The starting design was a 65-residue, three-helix minibinder set against an HTH marR-type domain-containing protein from an unclassified Novosphingobium.

Target sequence: MLEYAPYLFRSIANRLGQADSSYLAQNFGVGLNEWSCIALLALEPNIPATRICDVSGFDKGVISRSINSLETKGLVRGALAPNRSRLRLINLTPDGWRLYHETRAYAREREERLLAGLSKAERVNLTRMLNVVHANMRKSEGS

Starting binder: MRTEINKKMFASMTDRELRNYGKNVKIWIKTTKSKKKKASYESDLQDLVDFLKATGNDEVLDYVQ

Predicted starting complex, target first:
């Protein structure tokens, strides 16, 4: 199993997901899906929930609950688009940006620990190879 | 204290994130009814402008002004 790449990917992803969910909940009061919304909104602001669904791959219910929870926590806010009275556009608040900043520090530290023992050149090659594998997955999934 | 938190945060951001932050804060300035909150957001935008000037990031500075 240690020589079978799909098993390694699954094992690593499961362990990272468990650690991330626990850390985010304990230190920031947000779930992993909530954090995913925050991270996306930092990179692509002022978008509707349907765009968040498209990018994240999560269904509408999951995203809707995550956005509602984040709004209650004061980390995001929706406003109606000026030209589209039923289209709600979602953005981070200043508190949401501060949370994103602090969780980026965690994500960087986690990556450093995960990749400890790999040289800079090996890390570059690893990322390149993972992007190739990721692209193969996206081709097989369709839309 | 808020200004120092902002400076630390901005120092870790990419140009894309700095532009997006500026866009968000401008939206909140335009849409917030509370005078107190509006003044706070205006201070946040000024902190960003000051940071961009201090770091010589003219391209993002032009974008957010």
């Amino acid at each position: 199993m240690l020589e079978y790449a799909p098993y390694l990917f699954r094992s690593i992803a499961n362990r990272l997901g468990q650690a991330d969910s626990s850390y985010l909940a304990q230190n920031f009061g947000v779930g992993l899906n909530e954090w995913s919304c925050i991270a996306l909104l930092a990179l692509e602001p002022n978008i509707p929930a349907t765009r968040i669904c498209d990018v994240s791959g999560f269904d509408k219910g999951v995203i809707s609950r995550s956005i509602n929870s984040l709004e209650t926590k004061g980390l995001v806010r929706g406003a109606l688009a000026p030209n589209r009275s039923r289209l709600r556009l979602i953005n981070l608040t200043p508190d949401g940006w501060r949370l994103y900043h602090e969780t980026r520090a965690y994500a960087r530290e986690r990556e450093e620990r995960l990749l400890a023992g790999l040289s800079k050149a090996e890390r570059v090659n690893l990322t390149r190879m993972l992007n190739v594998v990721h692209a193969n997955m996206r081709k097989s999934e369709g839309s | 204290m808020r200004t120092e938190i902002n400076k630390k945060m901005f120092a870790s951001m990419t140009d894309r994130e700095l532009r997006n932050y500026g866009k968000n804060v401008k939206i909140w300035i335009k849409t917030t009814k509370s005078k107190k909150k509006k003044a706070s957001y205006e201070s946040d935008l000024q902190d960003l402008v000051d940071f961009l000037k201090a770091t010589g990031n003219d391209e993002v500075l032009d974008y957010v002004q």

The binder's M9, M13, E17, N20 and Y21 gathered around target W97. Helix 1 lay against target R98 and H101, helix 2 ran past the loop bearing target P45 to the strand bearing N91 and L92, and helix 3 touched target P94. All structures and binding changes described here came from a computational model's assessment of predicted interfaces, not from measurement.

## Variant 1: R2->L

R2->L was predicted to leave binding about the same. In helix 1, the arginine had placed a positive charge near target R98. Leucine removed that potential repulsion but found no lasting contact, and the starting sequence remained the working design.

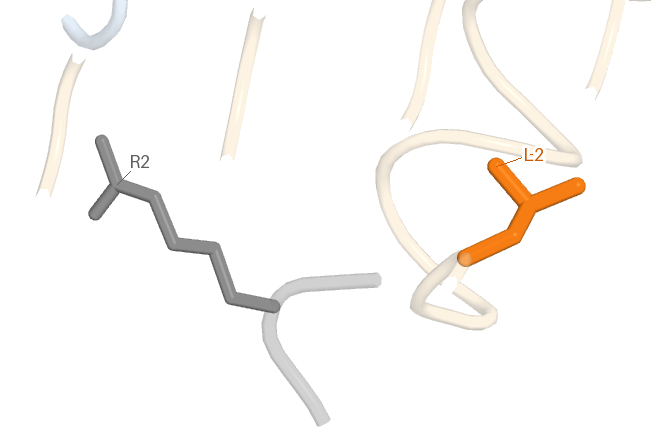
R2->L is shown with the old binder laid onto the new pose, the old side chain gray and the new orange; target residues, blue in other close-ups, were too distant to draw. Here and below, any dashes link polar atoms that lie close in one sampled model; the text goes by what most predictions agree on, which may be fewer bonds.

## Variant 2: E17->Y + Y21->R

With E17->Y + Y21->R, the binder was predicted to bind far more weakly. Both original helix 2 residues had rested against target W97, and E17 had also hydrogen-bonded to target Y100 and formed a salt bridge with R104. Losing that chemistry was a plausible cause, but the variant could not be placed reliably.

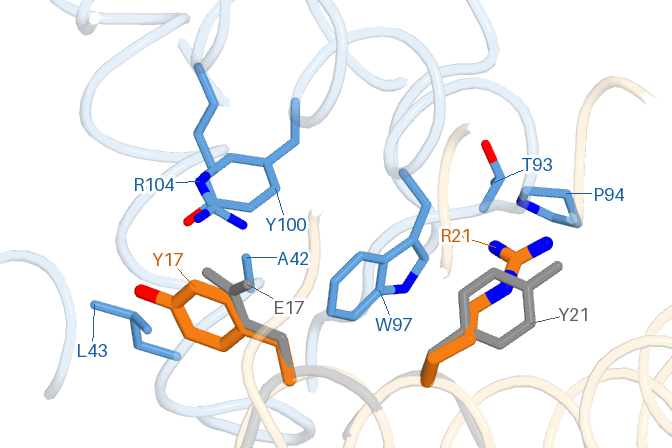
E17->Y + Y21->R is laid onto the earlier pose beside target W97, Y100 and R104.

## Variant 3: M9->T + S12->W

The helix 1 pair M9->T + S12->W was predicted to diminish binding sharply. M9 had nestled among target W97, R98 and H101, while S12 had hydrogen-bonded to H101. Threonine may have been too short or tryptophan too bulky, although the new arrangement was uncertain.

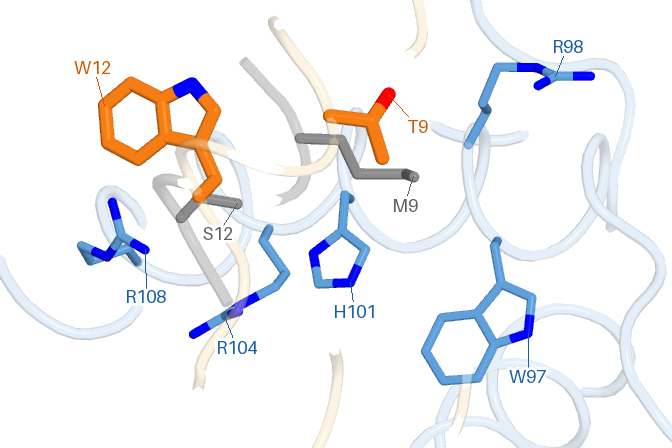
M9->T + S12->W appears with target W97, R98, H101 and R104.

## Variant 4: R2->W + E17->W

The R2->W + E17->W variant was predicted to bind more weakly. No dependable pose emerged. Since position 2 had tolerated leucine, suspicion fell on the loss of the glutamate that paired with target R104, though either tryptophan could have contributed.

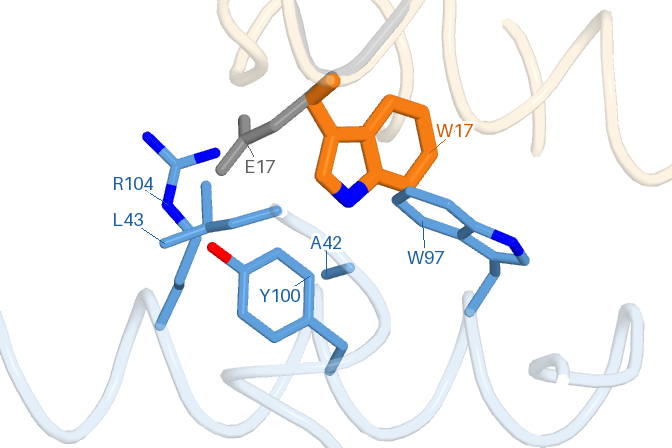
E17->W is overlaid on the earlier pose near target W97, Y100 and R104.

## Variant 5: S12->V + K37->A

S12->V + K37->A left predicted binding essentially unchanged and was not kept. Valine traded the hydrogen bond to target H101 for packing, while the backbone hydrogen bond to target R104 survived. In helix 3, neither lysine nor alanine at position 37 steadily engaged the target.

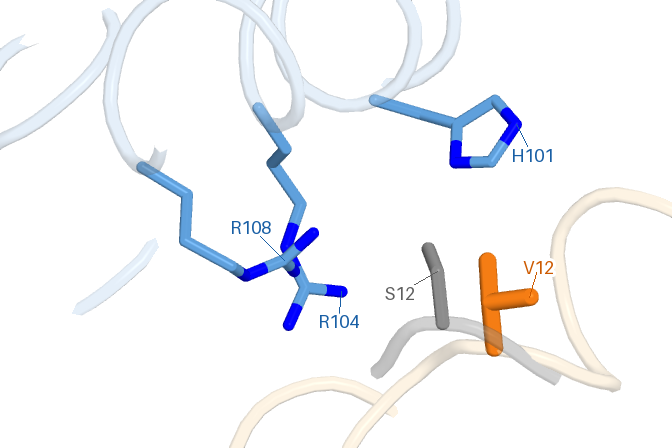
S12->V is shown with target H101, R104 and R108.

## Variant 6: T14->L

Little change in binding was predicted for T14->L. Both side chains at this loop position only grazed target R104. Binder R16 stopped packing against target L43 at no evident cost, and the working design stayed as it was.

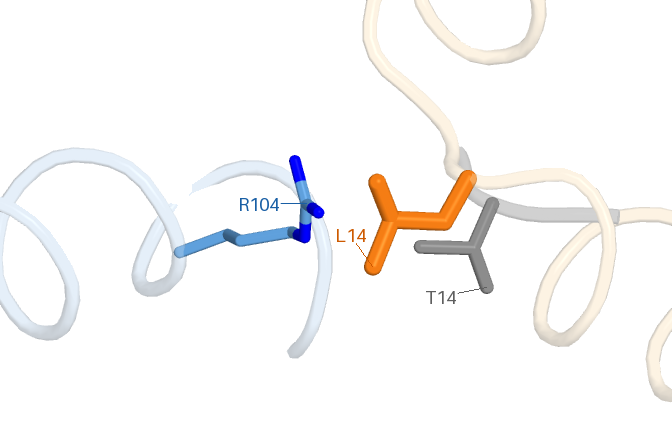
T14->L appears beside target R104.

## Variant 7: W28->L

W28->L was predicted to boost binding greatly. The helix 2 tryptophan had contacted target N91, L92 and P94 and hydrogen-bonded to the L92 backbone. Leucine instead lay against target R77 and T93, while binder Y21 and D44 gained contact with target P94, and binder T31 with target A79. The smaller side chain apparently let helices 2 and 3 settle more favorably. This variant became the working design.

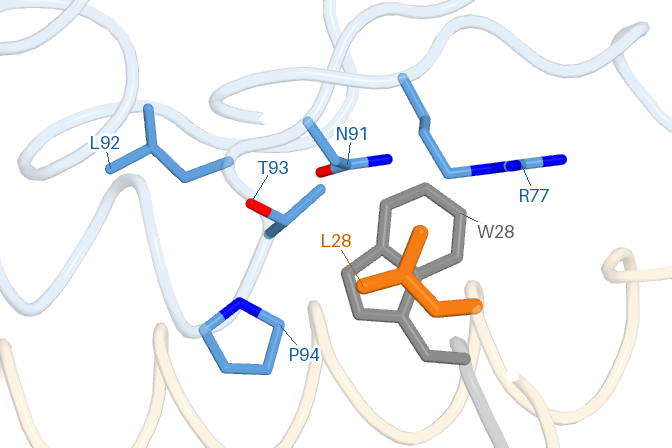
W28->L is shown among target R77, N91, L92, T93 and P94.

## Variant 8: S12->D + K37->E

With S12->D + K37->E added, the binder was predicted to bind more tightly. Aspartate packed against target H101 and kept the backbone hydrogen bond to R104. In the working design, binder K37 lay near target R77, and glutamate turned that meeting of like charges into a salt bridge. This was a likely source of the gain, though it was not tested alone. Both substitutions were carried forward.

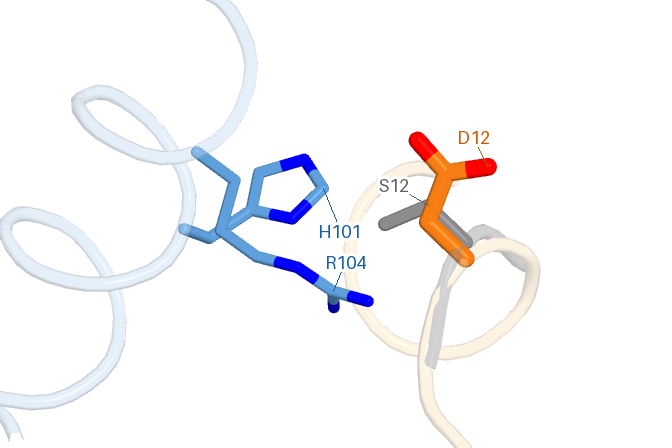
S12->D appears with target H101 and R104.

## Variant 9: E17->Q + Y21->E

E17->Q + Y21->E was predicted to diminish binding severely. Glutamine lacked the charge to pair with target R104, and glutamate replaced a ring that had covered target P94 and W97. Either loss could have mattered, and the modelled pose was too doubtful to reveal new contacts.

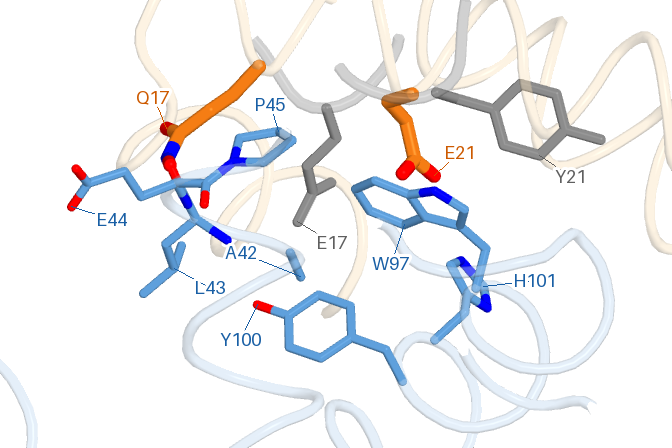
E17->Q + Y21->E is shown with target L43, P45, W97 and Y100.

## Variant 10: M9->N + L28->I

The M9->N + L28->I variant was predicted to bind much more weakly. The short, polar asparagine retained target H101 but lost W97 and R98, and isoleucine retained target R77 but lost T93. A new hydrogen bond from binder T32 to target R77 seemingly could not make up for the missing packing.

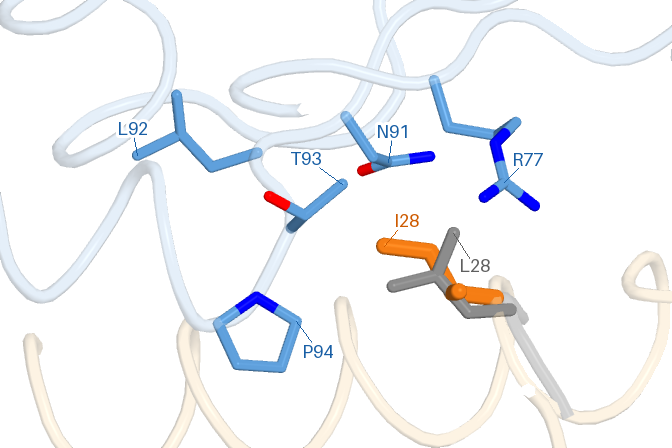
L28->I appears near target R77, L92 and T93.

## Variant 11: I5->G + V25->S

Predicted binding held roughly steady with I5->G + V25->S, which was not adopted. Position 5 lost its contact with target R98, position 25 its faint touch on target P94, and binder L28 its contact with target T93. These interactions therefore seemed dispensable here, hinting that M9->N had been the costlier part of the previous variant.

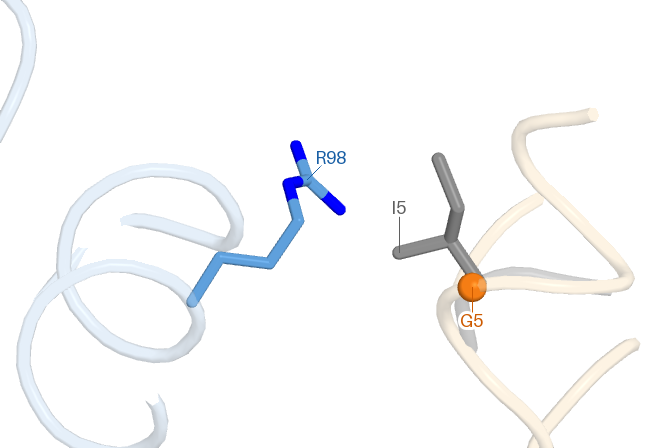
I5->G is shown beside target R98.

## Variant 12: N24->S + Y41->W

Together, N24->S + Y41->W were predicted to boost binding. Serine in helix 2 still met target N91, and tryptophan in helix 3 still met target P94. Binder V25 now also packed against that proline, while binder E17 lost contact with target W97. A broader ring may have enclosed the proline better, but the two effects were not separated. Both substitutions entered the working design.

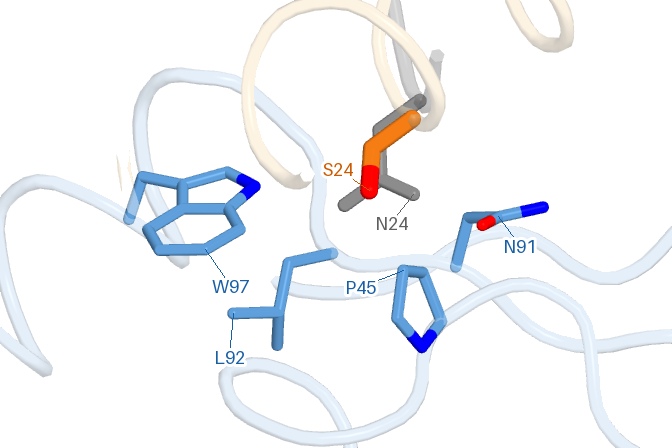
N24->S appears with target P45, N91, L92 and W97.

## Variant 13: D12->A + L28->W

Carrying D12->A + L28->W, the binder was predicted to bind far more weakly. Alanine lost contact with target H101. Tryptophan regained the hydrogen bond to the target L92 backbone but left R77, and despite gains elsewhere, binder S24, V25 and T31 no longer packed against target N91, P94 and A79, respectively. As in variant 7, bulk at position 28 seemed to hinder the seating of helix 2.

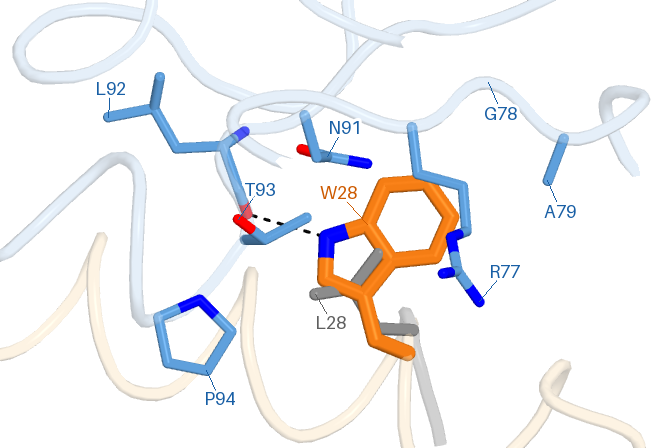
L28->W is shown among target R77, A79, L92, T93 and P94.

## Variant 14: D12->G

D12->G made no appreciable difference to predicted binding, and aspartate was retained. Glycine gave up packing against target H101 but preserved the backbone hydrogen bond to R104, while binder S24 gained a hydrogen bond to target W97. The aspartate side chain thus appeared inessential, consistent with the salt bridge explanation for variant 8.

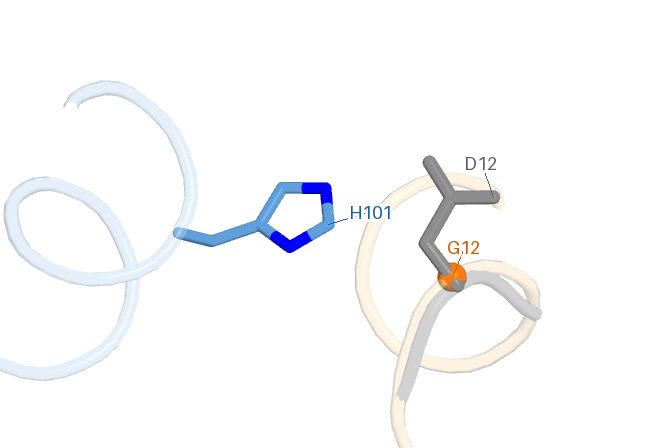
D12->G appears beside target H101.

## Variant 15: R2->F + M13->L

The R2->F + M13->L variant was predicted to bind about as tightly as the working design and was set aside. Phenylalanine leaned on target R98, where arginine had only brushed target P94 and D95. Leucine preserved the loop's contact with target W97, and binder E17 gained packing against target W97 and Y100. The contacts did not explain the lack of benefit.

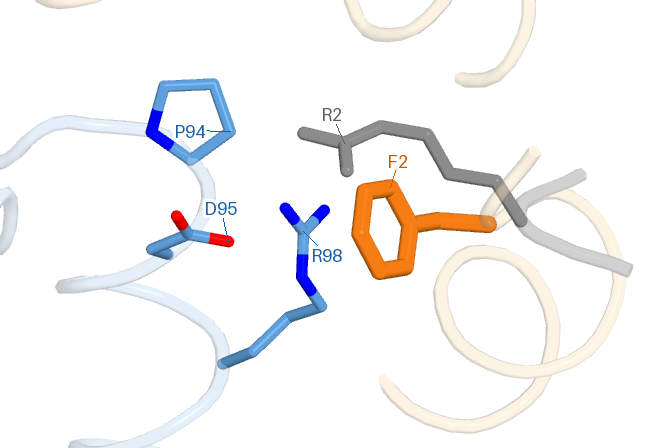
R2->F is shown with target P94, D95 and R98.

## Variant 16: I5->L + I27->Q

I5->L + I27->Q was predicted to leave binding much as it was, and neither substitution was kept. Position 5 lost contact with target R98, while glutamine maintained helix 2's contact with target N46. Binder K23 and S24 picked up target P45 and W97, respectively, without evident net gain.

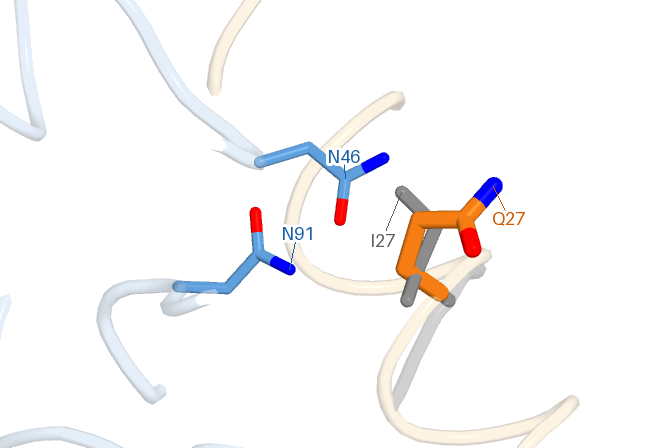
I27->Q appears with target N46 and N91.

## The resulting design

The best design carried S12->D + N24->S + W28->L + K37->E + Y41->W. It was predicted to bind far more tightly than the start, through a confidently modelled interface.

Final binder: MRTEINKKMFADMTDRELRNYGKSVKILIKTTKSKKEKASWESDLQDLVDFLKATGNDEVLDYVQ

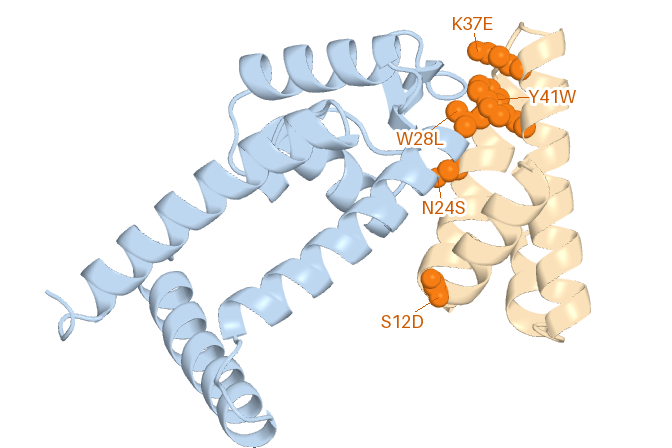
The final complex is shown with the target pale blue, the binder pale orange and the side chains changed from the start as orange spheres.

The predictions favored a binder that surrounded target W97 with nonpolar side chains: methionine at 9, methionine or leucine at 13, and an aromatic ring at 21. Binder R16 and N20, never varied, supplied hydrogen bonds to the target backbone. Acidic residues at binder positions 17 and 37 complemented target R104 and R77, and tryptophan at 41, introduced with a small serine at 24, covered target P94. The clearest single preference was for leucine over tryptophan at binder position 28.

Binder positions 2, 5, 14 and 27 tolerated change, and position 12 accepted several small residues. The predictions argued against restoring bulk at 28 and, on the evidence of paired substitutions only, against short polar residues at 9, tryptophan at 12, loss of the negative charge at 17, or a charged residue at 21.